# Designing a nanobody against a four helix bundle protein

The target is a four helix bundle protein from Candidatus Peribacteria.

Target sequence: MHIRMHEKLIVWQESHKLCVWVYQLTGKFPDRERFGLITQMQRASFSVSANIAEGNRRRTTRDKIRFLNISAASLEEVHSGFFLAKDLQYISLEEFHKTDIFINRVSYLLMRFTIALKNV

Starting nanobody, numbered sequentially along its chain: DVQLVESGGGLVQPGGSLRLSCAASGRTSSIRFMGWFRQAPGKEREFVVAISYSGTAYDAVSLEGRFTISRDNAKNTVYLQINSLRPEDTAVYYCASLRGGLAFWLVDPSAWDYWGQGTLVTVSS

Modelled complex:
Amino acid sequence: MHIRMHEKLIVWQESHKLCVWVYQLTGKFPDRERFGLITQMQRASFSVSANIAEGNRRRTTRDKIRFLNISAASLEEVHSGFFLAKDLQYISLEEFHKTDIFINRVSYLLMRFTIALKNV
Amino acid sequence: DVQLVESGGGLVQPGGSLRLSCAASGRTSSIRFMGWFRQAPGKEREFVVAISYSGTAYDAVSLEGRFTISRDNAKNTVYLQINSLRPEDTAVYYCASLRGGLAFWLVDPSAWDYWGQGTLVTVSS
């Protein structure tokens, strides 16, 4: 039995928690968004953690960093969606600020991990 | 447009402390991060610290906690406190502001929208 390495990484663990949060919060959006903004944000949030896991399985540092950049881009997509949700009043300003802090924590961890990989 | 003015640079002795200031003016309501970079002679501009509009600080881990950023929202000003100064801290220190994006991009100078003119910090050897 092999323990999957990406599950032990703090950046993956925090991105997974963020994905759960995005699924929970987008569940409050109007039903008209079920196949629109809800689906798009949930897919993007899953892509954050999925690309971290994919990068961890790559053999070269360059490939690892390429997948971490994809995760960072997906995180920008989630963040943009929350800006739109705030402006459409699907979430409160308080919910937006809490989510913004959470997204930035994951983004910061991605930054640190990417820098650490470049220095080896 | 955002205008950034640094102050507080100068000559200090090793082991000393210095506080740099960066005052922002203009379209400051759009700022999501303010931060500090430094450029030593012959080196590339490197990320030091940043602070978000919500007050969260982000630092370059290699600086050993000697660099602390803080913010005074009433004055649209951020401060960089530099402690236990060493000769290798000698550099031009730049303030920068960023209106969008996430913390991942803070280390990349090209991601930042506006820059100050810089303030020289010299630590005597």
């Amino acid at each position: 039995m092999h323990i999957r390495m990406h599950e032990k990484l703090i950046v993956w663990q925090e991105s997974h928690k963020l994905c759960v949060w995005v699924y929970q919060l987008t569940g409050k959006f109007p039903d008209r968004e079920r196949f629109g903004l809800i689906t798009q944000m949930q897919r993007a949030s899953f892509s954050v953690s999925a690309n971290i896991a994919e990068g961890n399985r790559r053999r070269t540092t360059r490939d690892k960093i390429r997948f971490l950049n994809i995760s960072a881009a997906s995180l920008e997509e989630v963040h943009s969606g929350f800006f739109l949700a705030k402006d459409l009043q699907y979430i409160s300003l308080e919910e937006f600020h809490k989510t913004d802090i959470f997204i930035n924590r994951v983004s910061y961890l991605l930054m640190r991990f990417t820098i650490a990989l470049k220095n080896v | 447009d955002v205008q950034l003015v640094e102050s507080g640079g100068g000559l200090v002795q090793p082991g000393g402390s210095l506080r740099l200031s960066c005052a922002a003016s203009g379209r400051t309501s759009s700022i999501r991060f303010m931060g500090w970079f430094r450029q030593a002679p012959g080196k590339e501009r490197e990320f030091v610290v940043a602070i978000s509009y919500s007050g969260t600080a982000y630092d370059a881990v290699s600086l050993e906690g000697r660099f602390t950023i803080s913010r005074d929202n009433a004055k649209n000003t951020v401060y960089l406190q530099i402690n236990s100064l060493r000769p290798e801290d000698t550099a031009v220190y730049y303030c920068a502001s960023l209106r969008g994006g996430l913390a991942f991009w803070l280390v990349d100078p090209s991601a930042w929208d506006y820059w100050g003119q810089g303030t020289l910090v010299t630590v005597s050897s």

All structures and binding effects here are computed rather than measured, so they may be mistaken.

1. What do Y58Q, L102V and F104L do together? The candidate is a far poorer predicted binder than the starting nanobody, which remains the reference (the best design so far). In the reference, the binder's Tyr58 in CDR2 rests against target Tyr108. In CDR3, Leu102 nestles among the target's Leu75, Glu76, His79, Ile103 and Ser107, while Phe104 covers its Ala72, Ser107, Leu110 and Met111. With all three shrunk, the nanobody cannot be placed reliably. Lost hydrophobic contact is a likely cause, but no single mutation can be blamed.

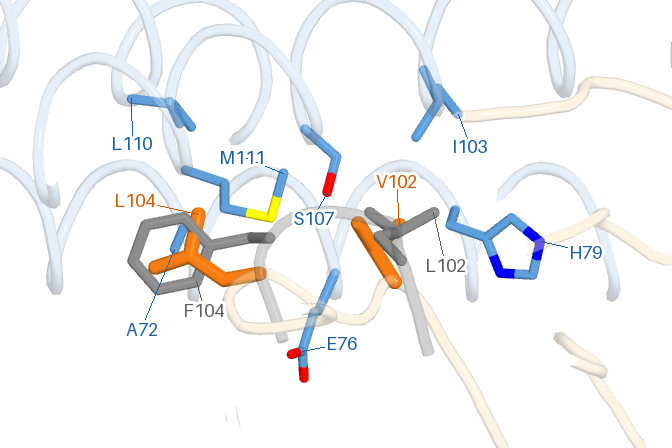
L102V and F104L are shown near target Ala72, Glu76, His79, Ser107 and Met111, with old side chains gray, new ones orange and target residues blue. Here and below, any dashes link polar atoms that lie close in one sampled model; the text goes by what most predictions agree on, which may be fewer bonds.

2. How does L102P fare? It is expected to reduce affinity greatly and is dropped. Leucine's contacts around target Leu75 and Ile103 give way to an uncertain binding position. Proline has less reach and no backbone NH, so it probably sacrifices both that fit and the backbone hydrogen bond to target Glu76.

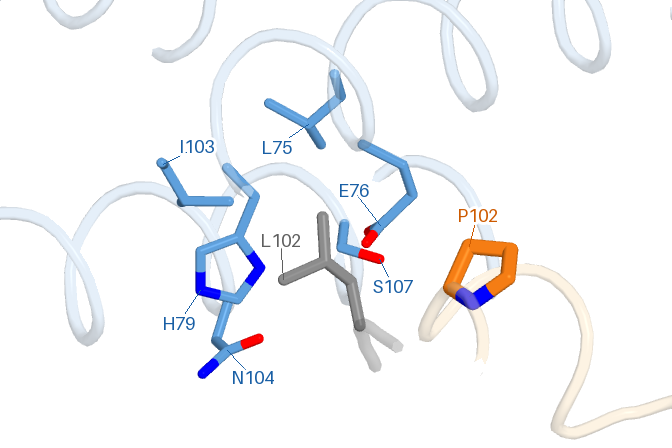
L102P is shown with target Leu75, Glu76, His79 and Ile103.

3. What follows from R32S in CDR1? It is predicted to be harmless but no help, so the reference stands. The binder's Arg32 forms a salt bridge with target Asp100, whereas serine makes no lasting contact. The bridge appears dispensable here.

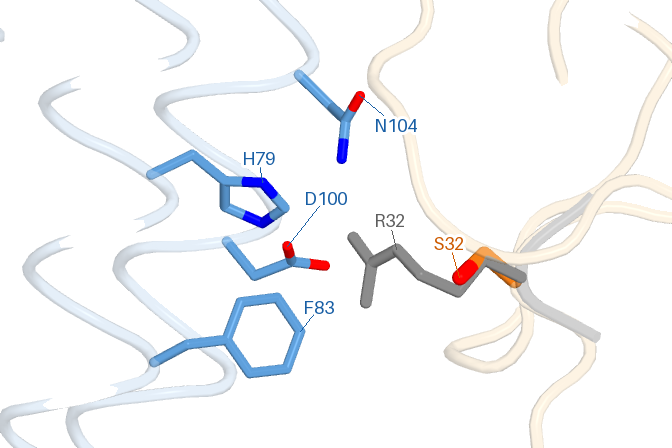
R32S appears beside target His79, Phe83, Asp100 and Asn104.

4. What is the effect of W105H in CDR3? Predicted affinity stays about the same, and tryptophan is retained. Both side chains hydrogen-bond to target Glu76, which may explain the tolerance. Elsewhere, binder Tyr53 gains a hydrogen bond to target His97, and binder Leu102 loses its backbone bond to Glu76.

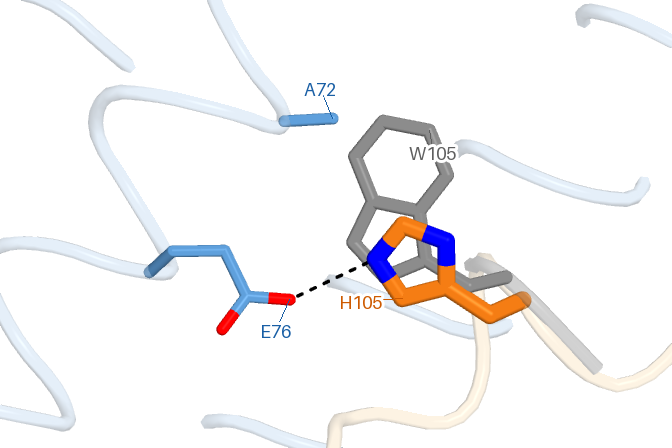
W105H is drawn with target Ala72 and Glu76.

5. What happens with G101D in CDR3? This mutation is predicted to be very harmful and is discarded. The binder's Gly101 only grazes target Glu76 and His79. Aspartate brings a negative charge close to that of Glu76, making repulsion the likely explanation.

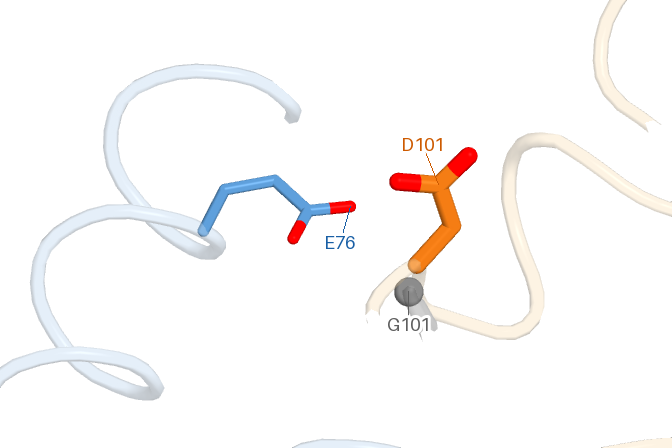
G101D is shown next to target Glu76.

6. How does the candidate with F104Y compare? It is a better predicted binder and becomes the reference. Tyrosine preserves phenylalanine's contacts with target Ala72, Ser107, Leu110 and Met111, including the backbone hydrogen bond to Ser107. It also touches target Asn69 and hydrogen-bonds to it. The added hydroxyl seems to find a polar partner at the edge of a largely hydrophobic patch.

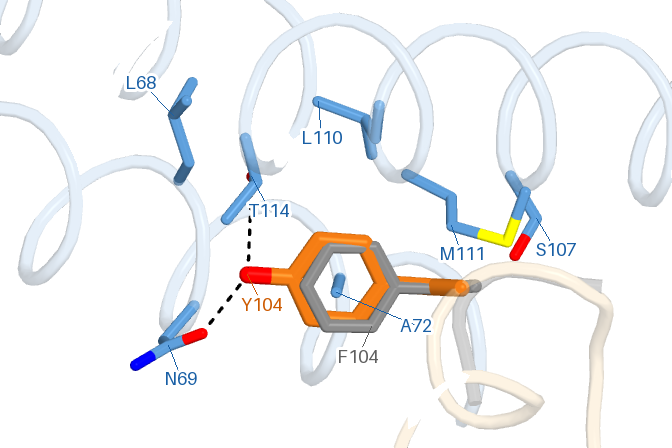
F104Y appears among target Asn69, Ala72, Ser107, Leu110 and Met111.

7. What does S54D do in CDR2? It is expected to enhance affinity and joins F104Y in the reference. Neither serine nor aspartate holds a persistent contact with the target, so the contacts do not explain the gain.

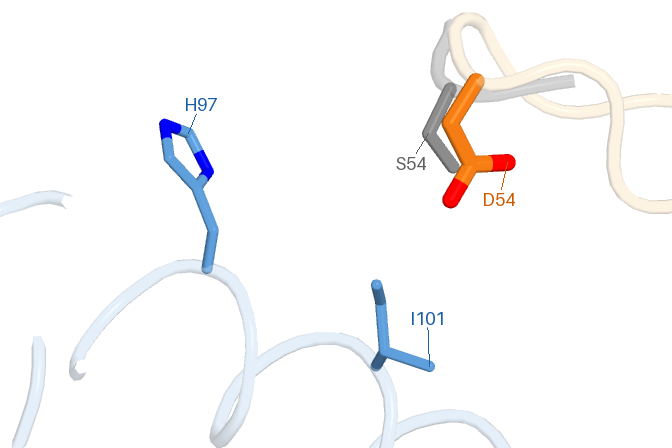
S54D is drawn with target His97 and Ile101.

8. What comes of W105Y? Predicted binding is essentially unchanged, and this candidate is set aside. The binder's Trp105 lies against target Ala72 and hydrogen-bonds to Glu76, while tyrosine simply leans on Glu76. Binder Tyr53 picks up contact with target His97 and a hydrogen bond to Asp100, perhaps compensating.

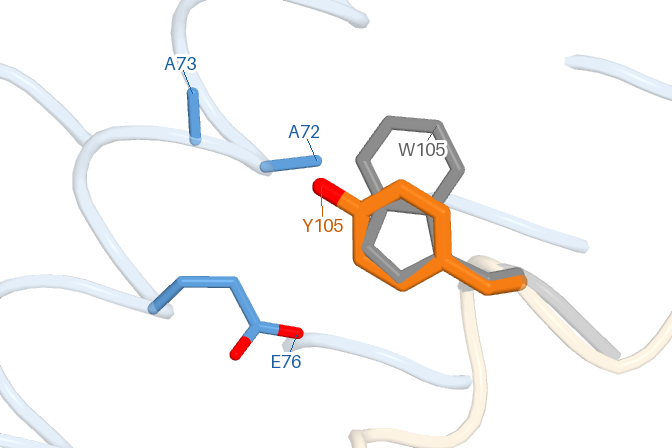
W105Y is shown beside target Ala72, Ala73 and Glu76.

9. How does the nanobody respond to F33G in CDR1? It becomes a far poorer predicted binder, so Phe33 stays. That residue only brushes target Asn104, yet with glycine no dependable binding arrangement emerges. The ring may support the nanobody's own loops, since its target contact seems too slight to explain the loss.

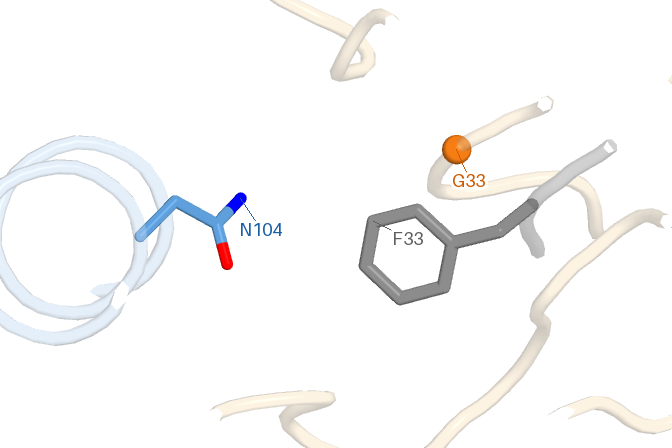
F33G appears with target Asn104.

10. What does A103L change in CDR3? It is expected to reduce affinity and is not kept. The binder's Ala103 sits against target Ser107 and Tyr108, and its backbone hydrogen-bonds to target Asn104 and Ser107. Leucine loses the bond to Asn104. New contacts form around target Met111, Arg112 and Ile115, while polar links from binder Arg32, Tyr58 and Asp59 break, suggesting that the extra bulk shifts the nanobody along the helix.

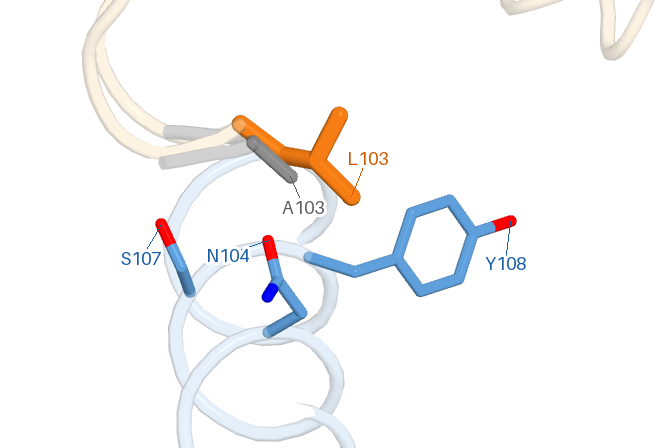
A103L is drawn against target Asn104, Ser107 and Tyr108.

11. Where does Y104H leave the design? The mutation is predicted to be very harmful, and tyrosine stays. Histidine still meets target Ala72 and Ser107 but gives up Asn69, Leu110 and Met111. Compared with either phenylalanine or tyrosine, its smaller, more polar ring probably covers this patch poorly.

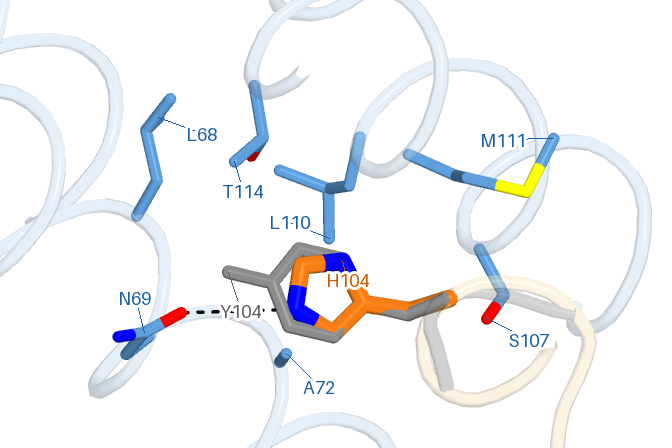
Y104H is shown among target Asn69, Ala72, Ser107, Leu110 and Met111.

12. What results from L102S? A far poorer predicted binder results, leaving the reference as it is. Serine hydrogen-bonds to target Glu76 and Ser107 but forfeits leucine's close fit against Leu75, His79, Ile103 and their neighbors. Those bonds apparently cannot replace the buried nonpolar surface.

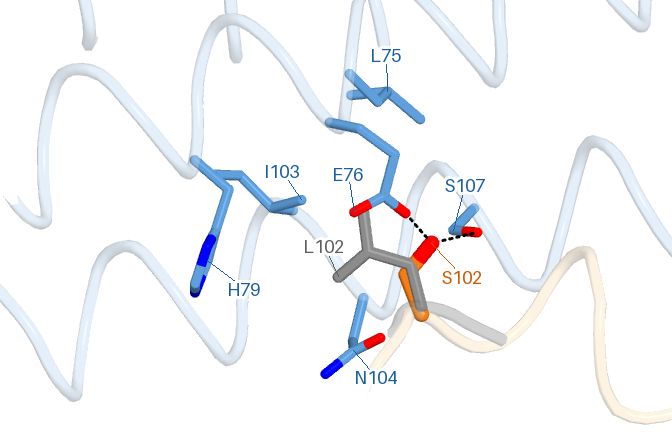
L102S appears with target Leu75, Glu76, His79, Ile103 and Ser107.

13. How does V107Y in CDR3 turn out? It is predicted to be harmless, with no clear benefit, and valine is retained. Both residues touch target Met111 and Ile115, and tyrosine adds a hydrogen bond to target Lys118. There seems to be room for a larger side chain, though a bond to a flexible lysine may be worth little.

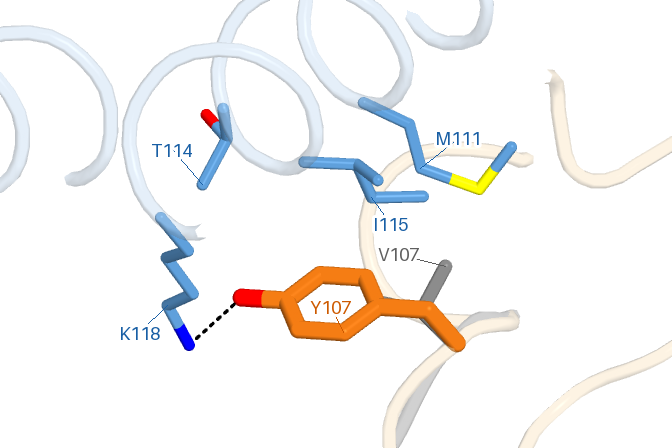
V107Y is drawn near target Met111, Thr114, Ile115 and Lys118.

14. What about R32H? It is expected to reduce affinity, so arginine remains. The salt bridge to target Asp100 gives way to glancing contact with Asp100 and Asn104, and binder Tyr58 and Leu102 both lose hold of target Asn104. Because serine is tolerated in the starting nanobody, these knock-on changes may matter more than the missing bridge.

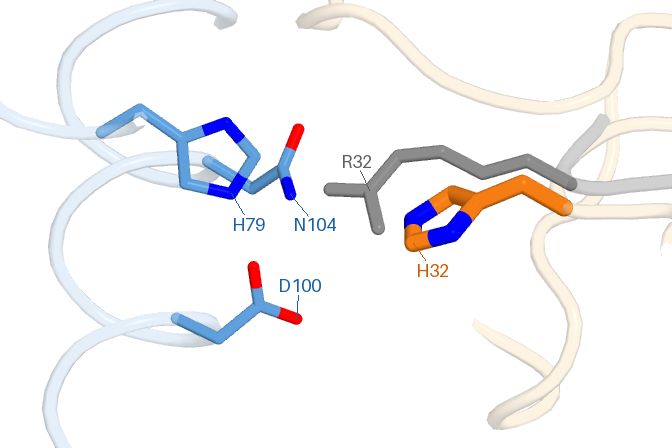
R32H is shown with target His79, Asp100 and Asn104.

15. What effect does F33S have? It is predicted to be very harmful and is left out. Phenylalanine's faint contact with target Asn104 again explains little, and the candidate cannot be positioned with any certainty. Serine and glycine both remove the ring, consistent with a structural role for binder Phe33.

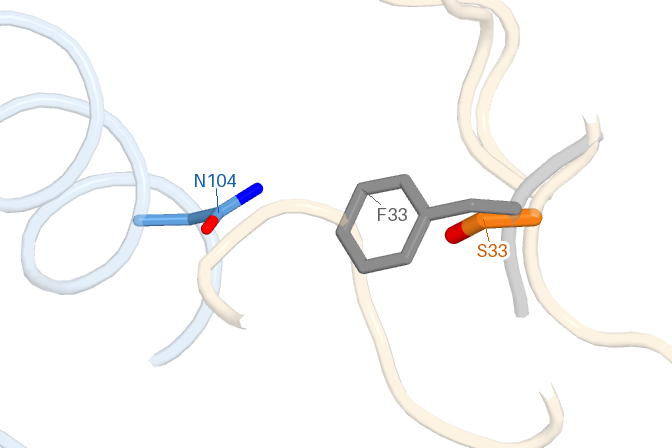
F33S, laid onto the earlier design's pose, appears near target Asn104.

16. How do T56I, G100R and W105Y act together? The combination is predicted to be helpful, and all three enter the reference. Binder positions 56 in CDR2 and 100 in CDR3 have no stable target contact before or after. Binder Tyr105 rests on target Glu76 without tryptophan's hydrogen bond or Ala72 contact, and binder Val107 loses touch with target Ile115. These contacts do not account for the gain. W105Y alone makes little difference, and neither of the others is tested separately, so the credit stays with the set.

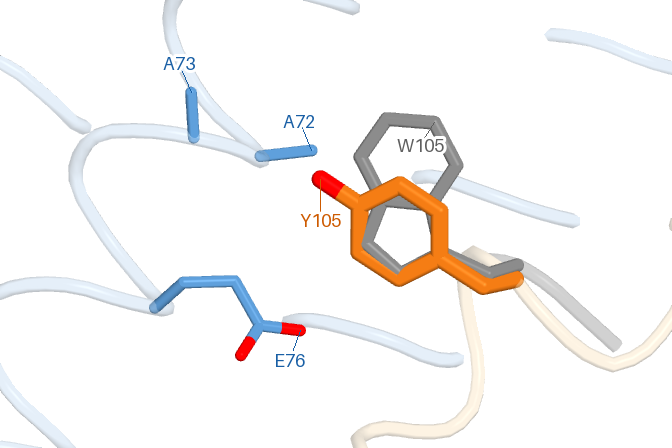
W105Y is drawn beside target Ala72, Ala73 and Glu76.

17. What do D54E, L102K and V107L do in combination? They are expected to reduce affinity greatly, and none is kept. Binder position 54 loses a marginal contact with target Ile101, while binder Leu107 reaches beyond target Met111 to Thr114 and Ile115. Binder Lys102 forms a salt bridge with target Glu76 and a hydrogen bond to His79, but lacks leucine's contacts with Leu75 and Asn104. Polar links from binder Arg32, Tyr58 and Asp59 also disappear. Burying a charge at position 102 is a plausible cause, though this candidate does not isolate it.

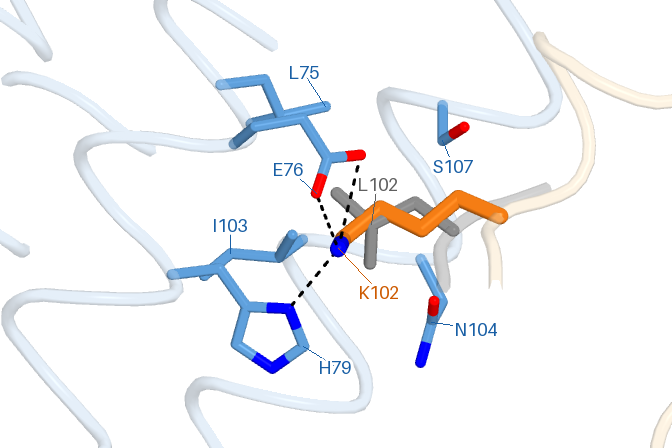
L102K is shown among target Leu75, Glu76, His79, Ile103 and Asn104.

The best design overall is candidate 16, a far better predicted binder than the start, with a confidently modelled interface. It carries S54D, T56I, G100R, F104Y and W105Y.

Final sequence: DVQLVESGGGLVQPGGSLRLSCAASGRTSSIRFMGWFRQAPGKEREFVVAISYDGIAYDAVSLEGRFTISRDNAKNTVYLQINSLRPEDTAVYYCASLRRGLAYYLVDPSAWDYWGQGTLVTVSS

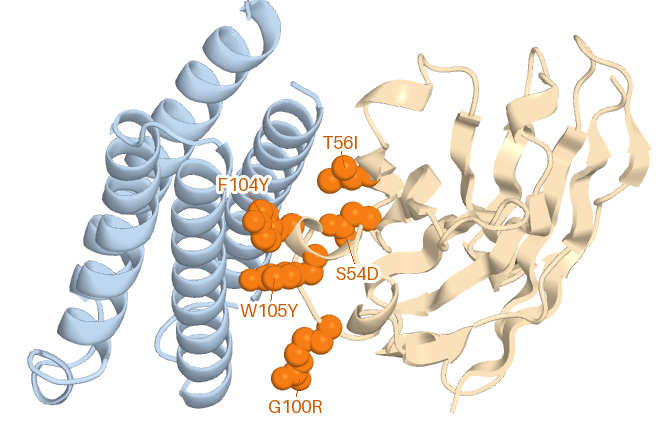
The whole final complex shows the target in pale blue and the binder in pale orange, with side chains that differ from the start as orange spheres.

Against this target, the predictions favor an interface centered on binder positions 102 to 104. Leucine suits position 102, between target Leu75, His79 and Ile103. A small alanine suits 103, where the backbone bonds to target Asn104 and Ser107. Position 104 favors a large aromatic ring against target Leu110 and Met111, especially tyrosine, which also reaches Asn69.

Around this core, binder Tyr58, Asp59 and framework Val61 line the target helix bearing Asn104, Tyr108 and Arg112, although none is tested alone. The predictions also favor keeping binder Phe33, with arginine or serine at 32. Binder position 105 accepts several aromatic rings, and 107 takes valine or tyrosine. Asp54 and the set of Ile56, Arg100 and Tyr105 improve the nanobody's predicted affinity for reasons the contacts do not reveal.

In the binder, the predictions argue against a negative charge at 101 beside target Glu76, proline or a small polar residue at 102, added bulk at 103, histidine at 32 or 104, and loss of the ring at 33. A new hydrogen bond looks most useful when it leaves the hydrophobic fit of the core intact.